Fitting a helical minibinder to a nonpolar surface of an FAD-binding protein

A surface rich in leucine, alanine and aromatic rings offers few side chains for hydrogen bonding, so a binder must recognize it largely by shape while keeping its own charges near water. This was the problem posed by a site on an FAD-binding domain-containing protein from Micrococcaceae, approached with a 63-residue minibinder. All structures and binding outcomes described here were computed, and none was measured at the bench.

Target sequence: MTQLDGAPCTERTTTVVIGSGLSGLAVATELSRRGVNSIVVDHCELFGTGTANAKHQVSEPGSLTERGEVLRVLRHYASSHSLDIRTRAKAKELSINPLSTQRWTIETSEGALSADNIVLTHCAQNQLRRFLASLGIAIGRDVITAVRALGIYLVGVNDAIIPSTREILLQAKNVSQAICLQRETSQAALG

Starting binder sequence: SSLLEELKKAKKIAKKQGNKPLYNFAKKLIKAYKKFVKESGSEEVEKPLKFFAKPIYYRLANQ

Predicted starting complex, target first:
Amino acid sequence: MTQLDGAPCTERTTTVVIGSGLSGLAVATELSRRGVNSIVVDHCELFGTGTANAKHQVSEPGSLTERGEVLRVLRHYASSHSLDIRTRAKAKELSINPLSTQRWTIETSEGALSADNIVLTHCAQNQLRRFLASLGIAIGRDVITAVRALGIYLVGVNDAIIPSTREILLQAKNVSQAICLQRETSQAALG
Amino acid sequence: SSLLEELKKAKKIAKKQGNKPLYNFAKKLIKAYKKFVKESGSEEVEKPLKFFAKPIYYRLANQ
Repeated sequence: MTQLDGAPCTERTTTVVIGSGLSGLAVATELSRRGVNSIVVDHCELFGTGTANAKHQVSEPGSLTERGEVLRVLRHYASSHSLDIRTRAKAKELSINPLSTQRWTIETSEGALSADNIVLTHCAQNQLRRFLASLGIAIGRDVITAVRALGIYLVGVNDAIIPSTREILLQAKNVSQAICLQRETSQAALG
Repeated sequence: SSLLEELKKAKKIAKKQGNKPLYNFAKKLIKAYKKFVKESGSEEVEKPLKFFAKPIYYRLANQ
């Protein structure tokens, strides 16, 4: 009865979301509402030493209540719509193969993924921010726009403080709208 | 050296295509590379800059 289905090949999707916390679920939900497939992976070690980063935890009692309610709604949506959330898959490396029509390869502990777009949330976004800061480059509007042209979208960008739940939800919506617009343009060209 | 050349190539393609965000970002990356080499006497900034150089070039070339 059981078929052997373990061929080691790269899975293809439209968007890979790196980070399965509130931010990642928010993006996956907004993409799903817009009919865009995604795969959510967890743990971010993309830019080096990002072990033991626990800065994603809630810092206030009031925000715990609001965040908990939002997270409950997002988890319910994810379950009822069978969103592809791989909490044990750890993103290790991002790359582009010049011989491939896909733009990004995401190597994970559970295999390679291929996607047109990558969404970096919370820990992964912070690692990129620190990475660019080491070059003297702050993540402002110009950098956000530039990396979007590469298919990289950021959620959780904030200058000095941890973004509120509301700000994260707004950024997730903005990112998802941008991805959908880019995808509609590409699909129209394919006809 | 060769990384700087790839970034300069990417900057030129972005300018030719009117892709202002990537043009400006490539300029920032080139400036960061030159500053690092000048201040450290080393070209060992390669890892951060390699992450962006090939994606900029190949993303633009396939448009």

The starting binder used its second and third helices. From the second, P21, L22 and F25 covered the target helix spanning V143 to L150, and K28 formed a salt bridge with target D142. From the third, F51, P55 and Y58 rested on the target's strands, while F52, I56 and R59 converged on target L150. A script chose the edits, and each design was compared with its parent, the best design up to that point.

With L29D/R59L, recognition of the target was predicted to deteriorate sharply. In the parent, binder L29 only grazed target I137, while R59 lay against target L150 and hydrogen bonded to the backbone of target D116. The variant could not be placed reliably on the target. Leucine cannot make that side-chain hydrogen bond, and aspartate may have brought charge into nonpolar surroundings, so either edit could have been responsible.

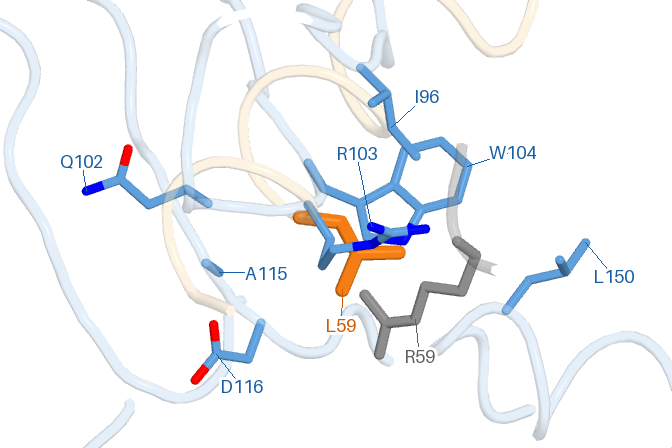
R59L near target R103, D116 and L150, with the variant laid onto the earlier pose; in the close-ups the old side chain is gray, the new one orange and target residues blue. Here and below, any dashes link polar atoms that lie close in one sampled model; the text follows the consensus of the predictions, so the two can differ.

For I56V, the predicted binding verdict was strongly unfavorable. Isoleucine on the binder's third helix had rested against target L150, and with valine no dependable binding arrangement emerged. The edit removed just one methylene group, which suggested that the position needed isoleucine's full reach, although valine's weaker preference for helices may also have mattered.

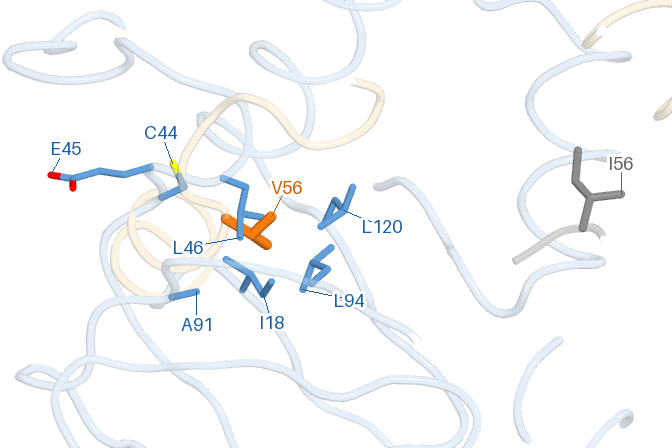
I56V laid onto the earlier pose, with target residues including L46, A91 and L94.

The expected effect of L22M/K47L/L49I on affinity was highly detrimental. Binder L22 had covered target A146, A149 and L150, whereas binder K47 and L49 only brushed target G48 and L135, respectively. The variant's position on the target was uncertain. Replacing a well-seated leucine with flexible methionine was a plausible cause, but it could not be separated from the other edits.

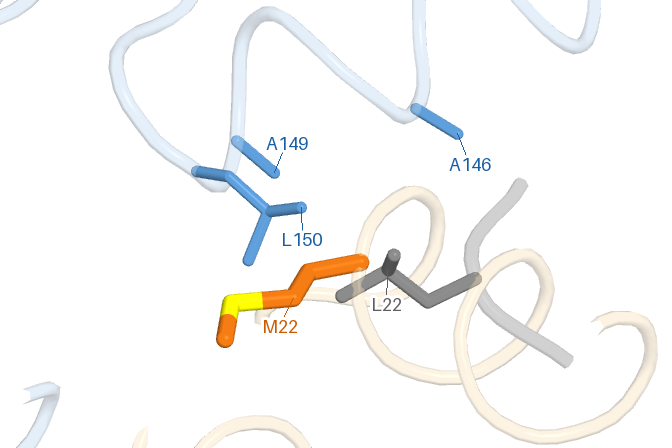
L22M with target A146, A149 and L150.

The F52V variant was modelled as binding the target far worse. The phenylalanine ring, on the binder's third helix, had spanned target L128 and L150, and the variant found no convincing placement. Valine is also nonpolar but much shorter, so the position appeared to require bulk as well as hydrophobicity.

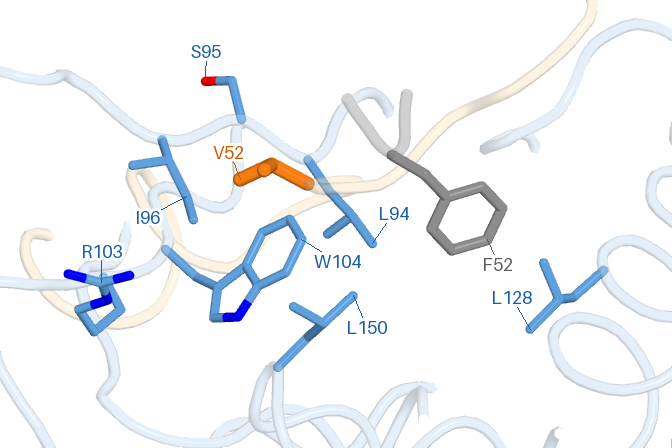
F52V laid onto the earlier pose, with target residues including W104, L128 and L150.

The takeaway for F51W/I56D/Y58E was that predicted binding deteriorated greatly. Binder F51 had nestled among target F47, L94, W104 and I152, I56 had met target L150, and Y58 had covered target I96 and P98. No trustworthy complex was obtained. Carboxylates are costly to strip of water beside such nonpolar partners, and tryptophan may have crowded its site, but the individual contributions were unresolved.

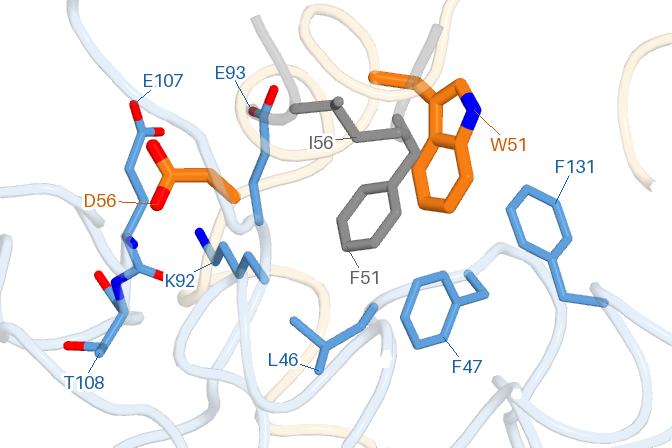
F51W and I56D laid onto the earlier pose, with target residues including L46, F47 and F131.

K47R on the binder raised predicted binding relative to the parent. The lysine on the third helix had scarcely reached target G48, whereas arginine lay against target F131. Binder F36 also gained contact with target L135. Arginine's flat, charged guanidinium group pairs well with aromatic rings, which may have helped in this setting. The edit was carried forward.

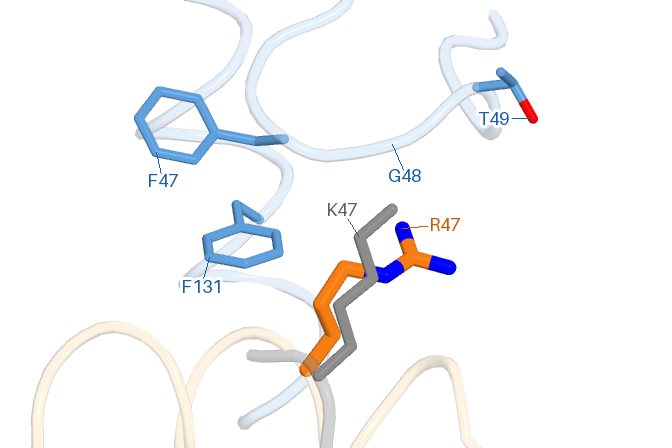
K47R with target F47, G48, T49 and F131.

When K35R/P55A was made, modelled recognition improved. Binder position 35 had no persistent target partner with either residue. At position 55, proline had touched target I96 and W104, whereas alanine met target L150. Elsewhere, binder F25 lost contact with target V143, and F52 with target L150. Alanine restores a backbone NH and may have regularized the third helix, making P55A the likelier contributor, though it was not tested alone. Both edits were retained.

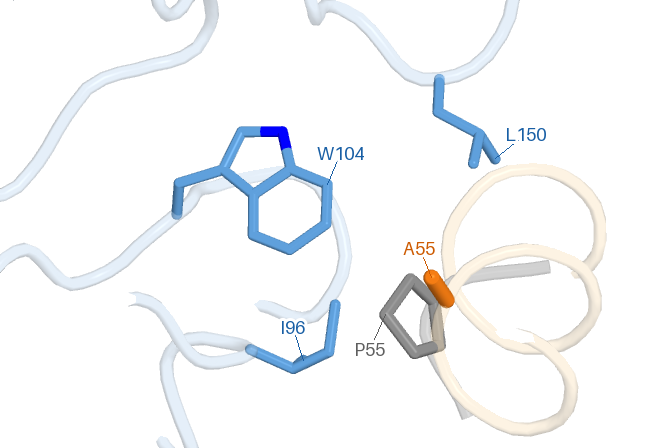
P55A with target I96, W104 and L150.

Looking at N19F, the computed verdict on binding was unfavorable. This binder loop position went from grazing target A149 to resting firmly on it, and K28 picked up target I137. However, binder Y58 lost target T101, and R59 traded hydrogen bonds with the backbone of target Q102 and D116 for one with A149. The added ring may have shifted the binder at a cost greater than its local benefit.

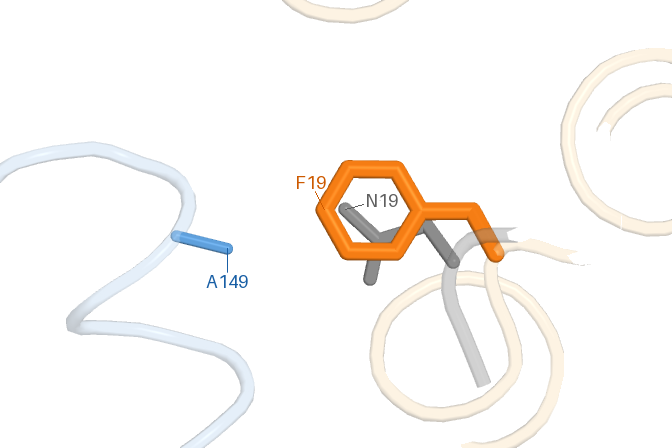
N19F with target A149.

The effect of Y33F/Y58W on predicted affinity was severely detrimental. Binder position 33 stayed clear of the target, while tryptophan at 58 kept target I96 but lost T101. Neighboring binder R59 gave up backbone hydrogen bonds to target Q102, D116 and L150, gained one to A149, and approached the like charge of target R103. The larger ring may have disturbed this end of the helix, though an effect of Y33F on the binder's fold was not excluded.

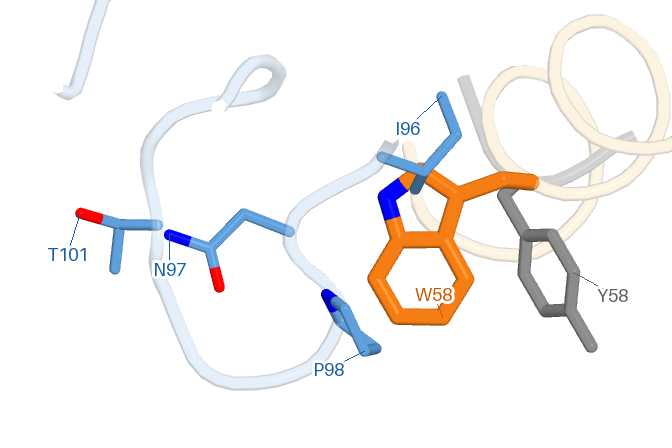
Y58W with target I96, N97, P98 and T101.

The L22I/I56A variant was expected to bind much more weakly. Binder I22 kept target A149 but lost A146 and L150, and A56 hardly reached L150. Other contacts rearranged, with binder V45 and P48 leaving target L135 and F25 gaining target V147. Both edits uncovered target L150, which, together with the I56V result, suggested that close coverage of this leucine mattered.

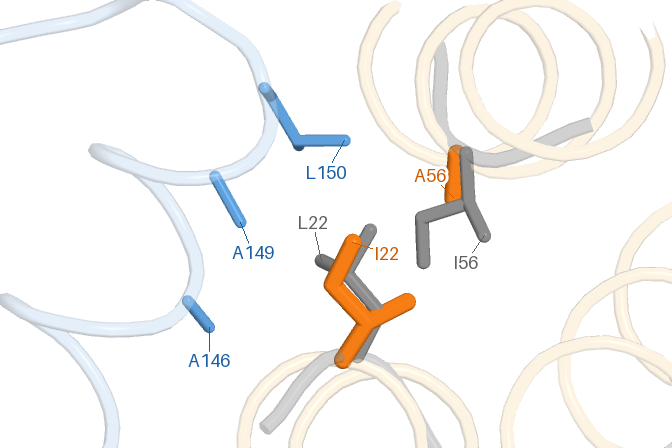
L22I and I56A with target A146, A149 and L150.

For K34Y/K38R/V45A, the upshot was that predicted binding improved. Binder positions 34 and 38 did not engage the target before or after. Valine at 45 had rested on target L135, whereas alanine only skimmed S134 and L135. Binder E44 gained target S134, while P21 lost target A146 and R59 lost its bond to the Q102 backbone. These contacts did not clearly explain the gain, and no single edit could be credited. All three entered the parent.

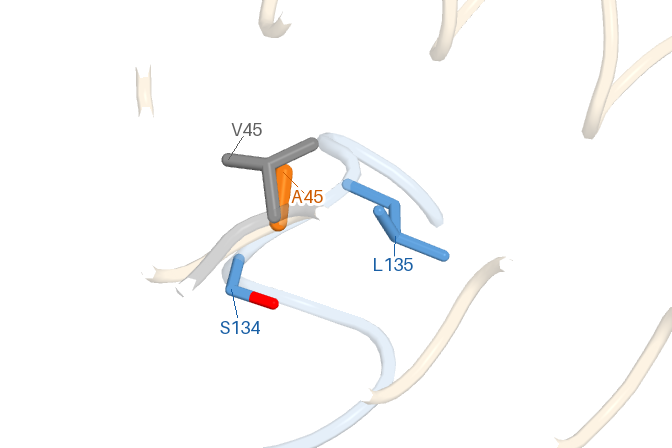
V45A with target S134 and L135.

R47K on the binder left predicted binding about level with the parent. Lysine now did what arginine did, lying against target F131 and hydrogen bonding to the backbone of target F47. Arginine's earlier advantage therefore seemed to depend on the surrounding sequence, since either long, basic side chain served here. The parent kept R47.

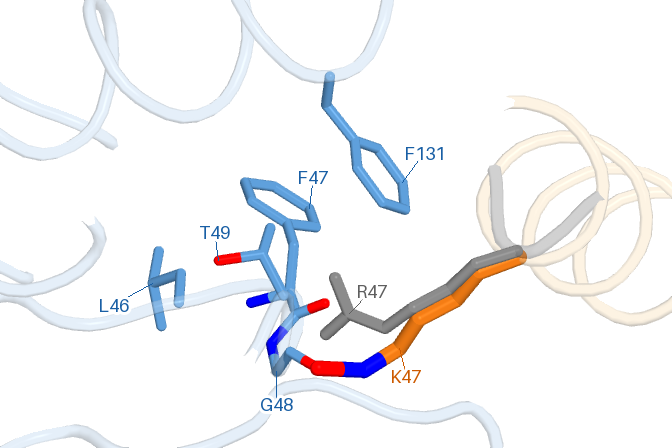
R47K with target L46, F47, G48, T49 and F131.

Once K28A/R59Y was introduced, recognition was predicted to deteriorate markedly. Binder A28 touched target I137 but could not form the salt bridge with D142. Tyrosine at 59 lay on target A149 and L150, without arginine's hydrogen bond to the A149 backbone. Binder F25 gained nonpolar contacts, while L22, F36 and E44 each lost a partner. The lost polar interactions probably outweighed any relief from repulsion by target R103, although neither edit was isolated.

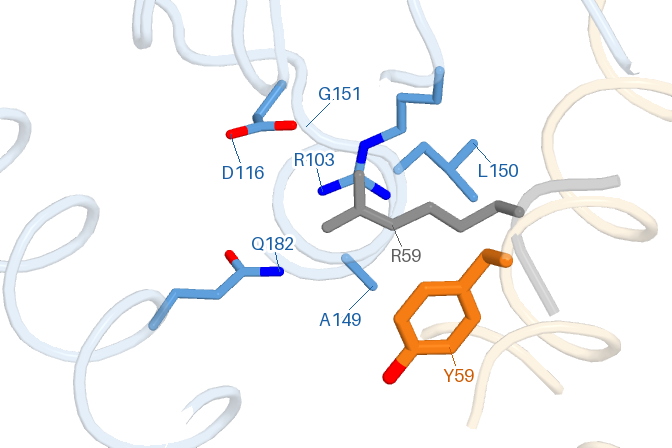
R59Y with target residues including R103, D116, A149 and L150.

For F36H, the modelled binding verdict was neutral. Phenylalanine on the binder's second helix had covered target L135 and G136. Histidine kept the L135 contact and added a hydrogen bond to that residue's backbone, perhaps offsetting the loss of G136. The edit was not adopted.

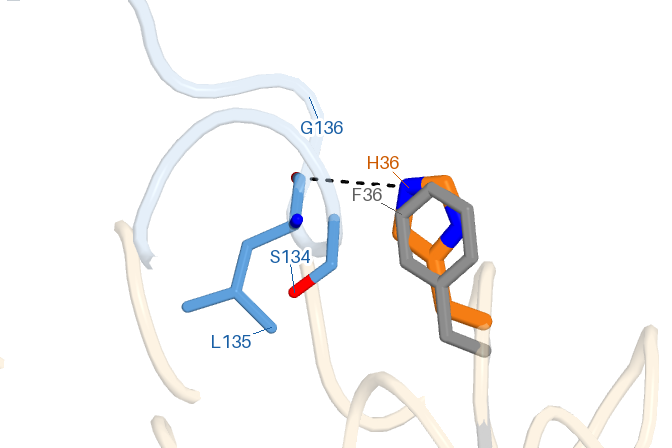
F36H with target S134, L135 and G136.

No appreciable effect on affinity was expected from R38K/G41S. Neither binder position, one on the second helix and one in the following loop, held a lasting target contact in either form. Such modest changes away from the interface were apparently tolerated, and the parent stood.

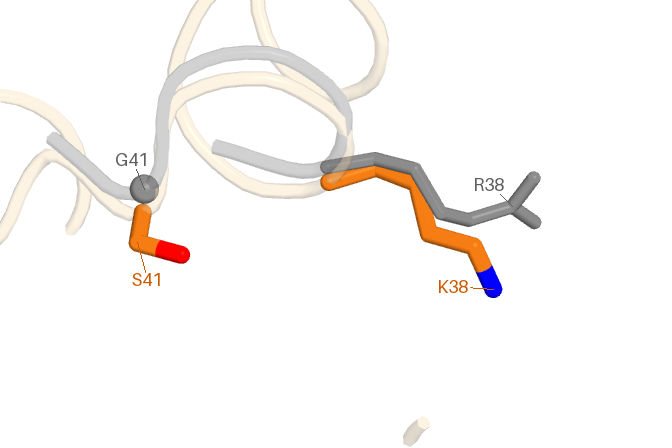
R38K and G41S, with no target residue near enough to be drawn.

The K54L/N62G variant was predicted to bind about as well as the parent. Binder position 54 brushed target I96 as either lysine or leucine, and position 62 exchanged a glancing contact with target S100 for one with Q102. Both seemed too peripheral to contribute much, and the edits were left behind.

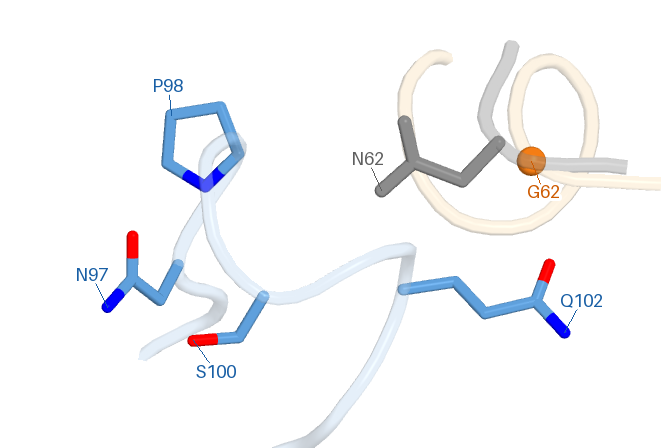
N62G with target N97, P98, S100 and Q102.

The best design overall thus carried K34Y/K35R/K38R/V45A/K47R/P55A. It was predicted to bind far better than the starting sequence, and its interface was modelled with confidence.

Final binder sequence: SSLLEELKKAKKIAKKQGNKPLYNFAKKLIKAYYRFVRESGSEEAERPLKFFAKAIYYRLANQ

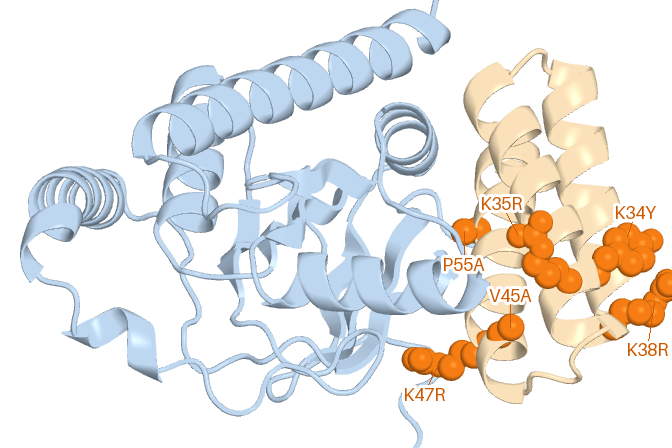
The whole final complex, with the target pale blue, the binder pale orange and side chains that differ from the start shown as orange spheres.

For this target, the predictions favored a closely fitted nonpolar cluster around target L150, supplied by binder L22, F52, A55 and I56. The clearest requirements were a large ring at 52 and isoleucine's reach at 56, while the evidence for leucine at 22 and alanine at 55 came from combined edits. Around this cluster, binder F25 covered target L132 and A146, F51 sat among target F47, L94, W104 and F131, and Y58 lay over target I96 and P98. Binder A32, F36, P48 and L49 surrounded target L135, with histidine tolerated at 36.

At the margins, the predictions favored long, basic binder side chains: K28 opposite target D142, arginine or lysine at 47 beside target F131, and R59 within reach of the target backbone. They disfavored shortening binder residues 52 or 56 and adding a ring at 19. Less certainly, they also argued against acids facing the nonpolar patch, tryptophan at 51 or 58, and replacement of K28 or R59.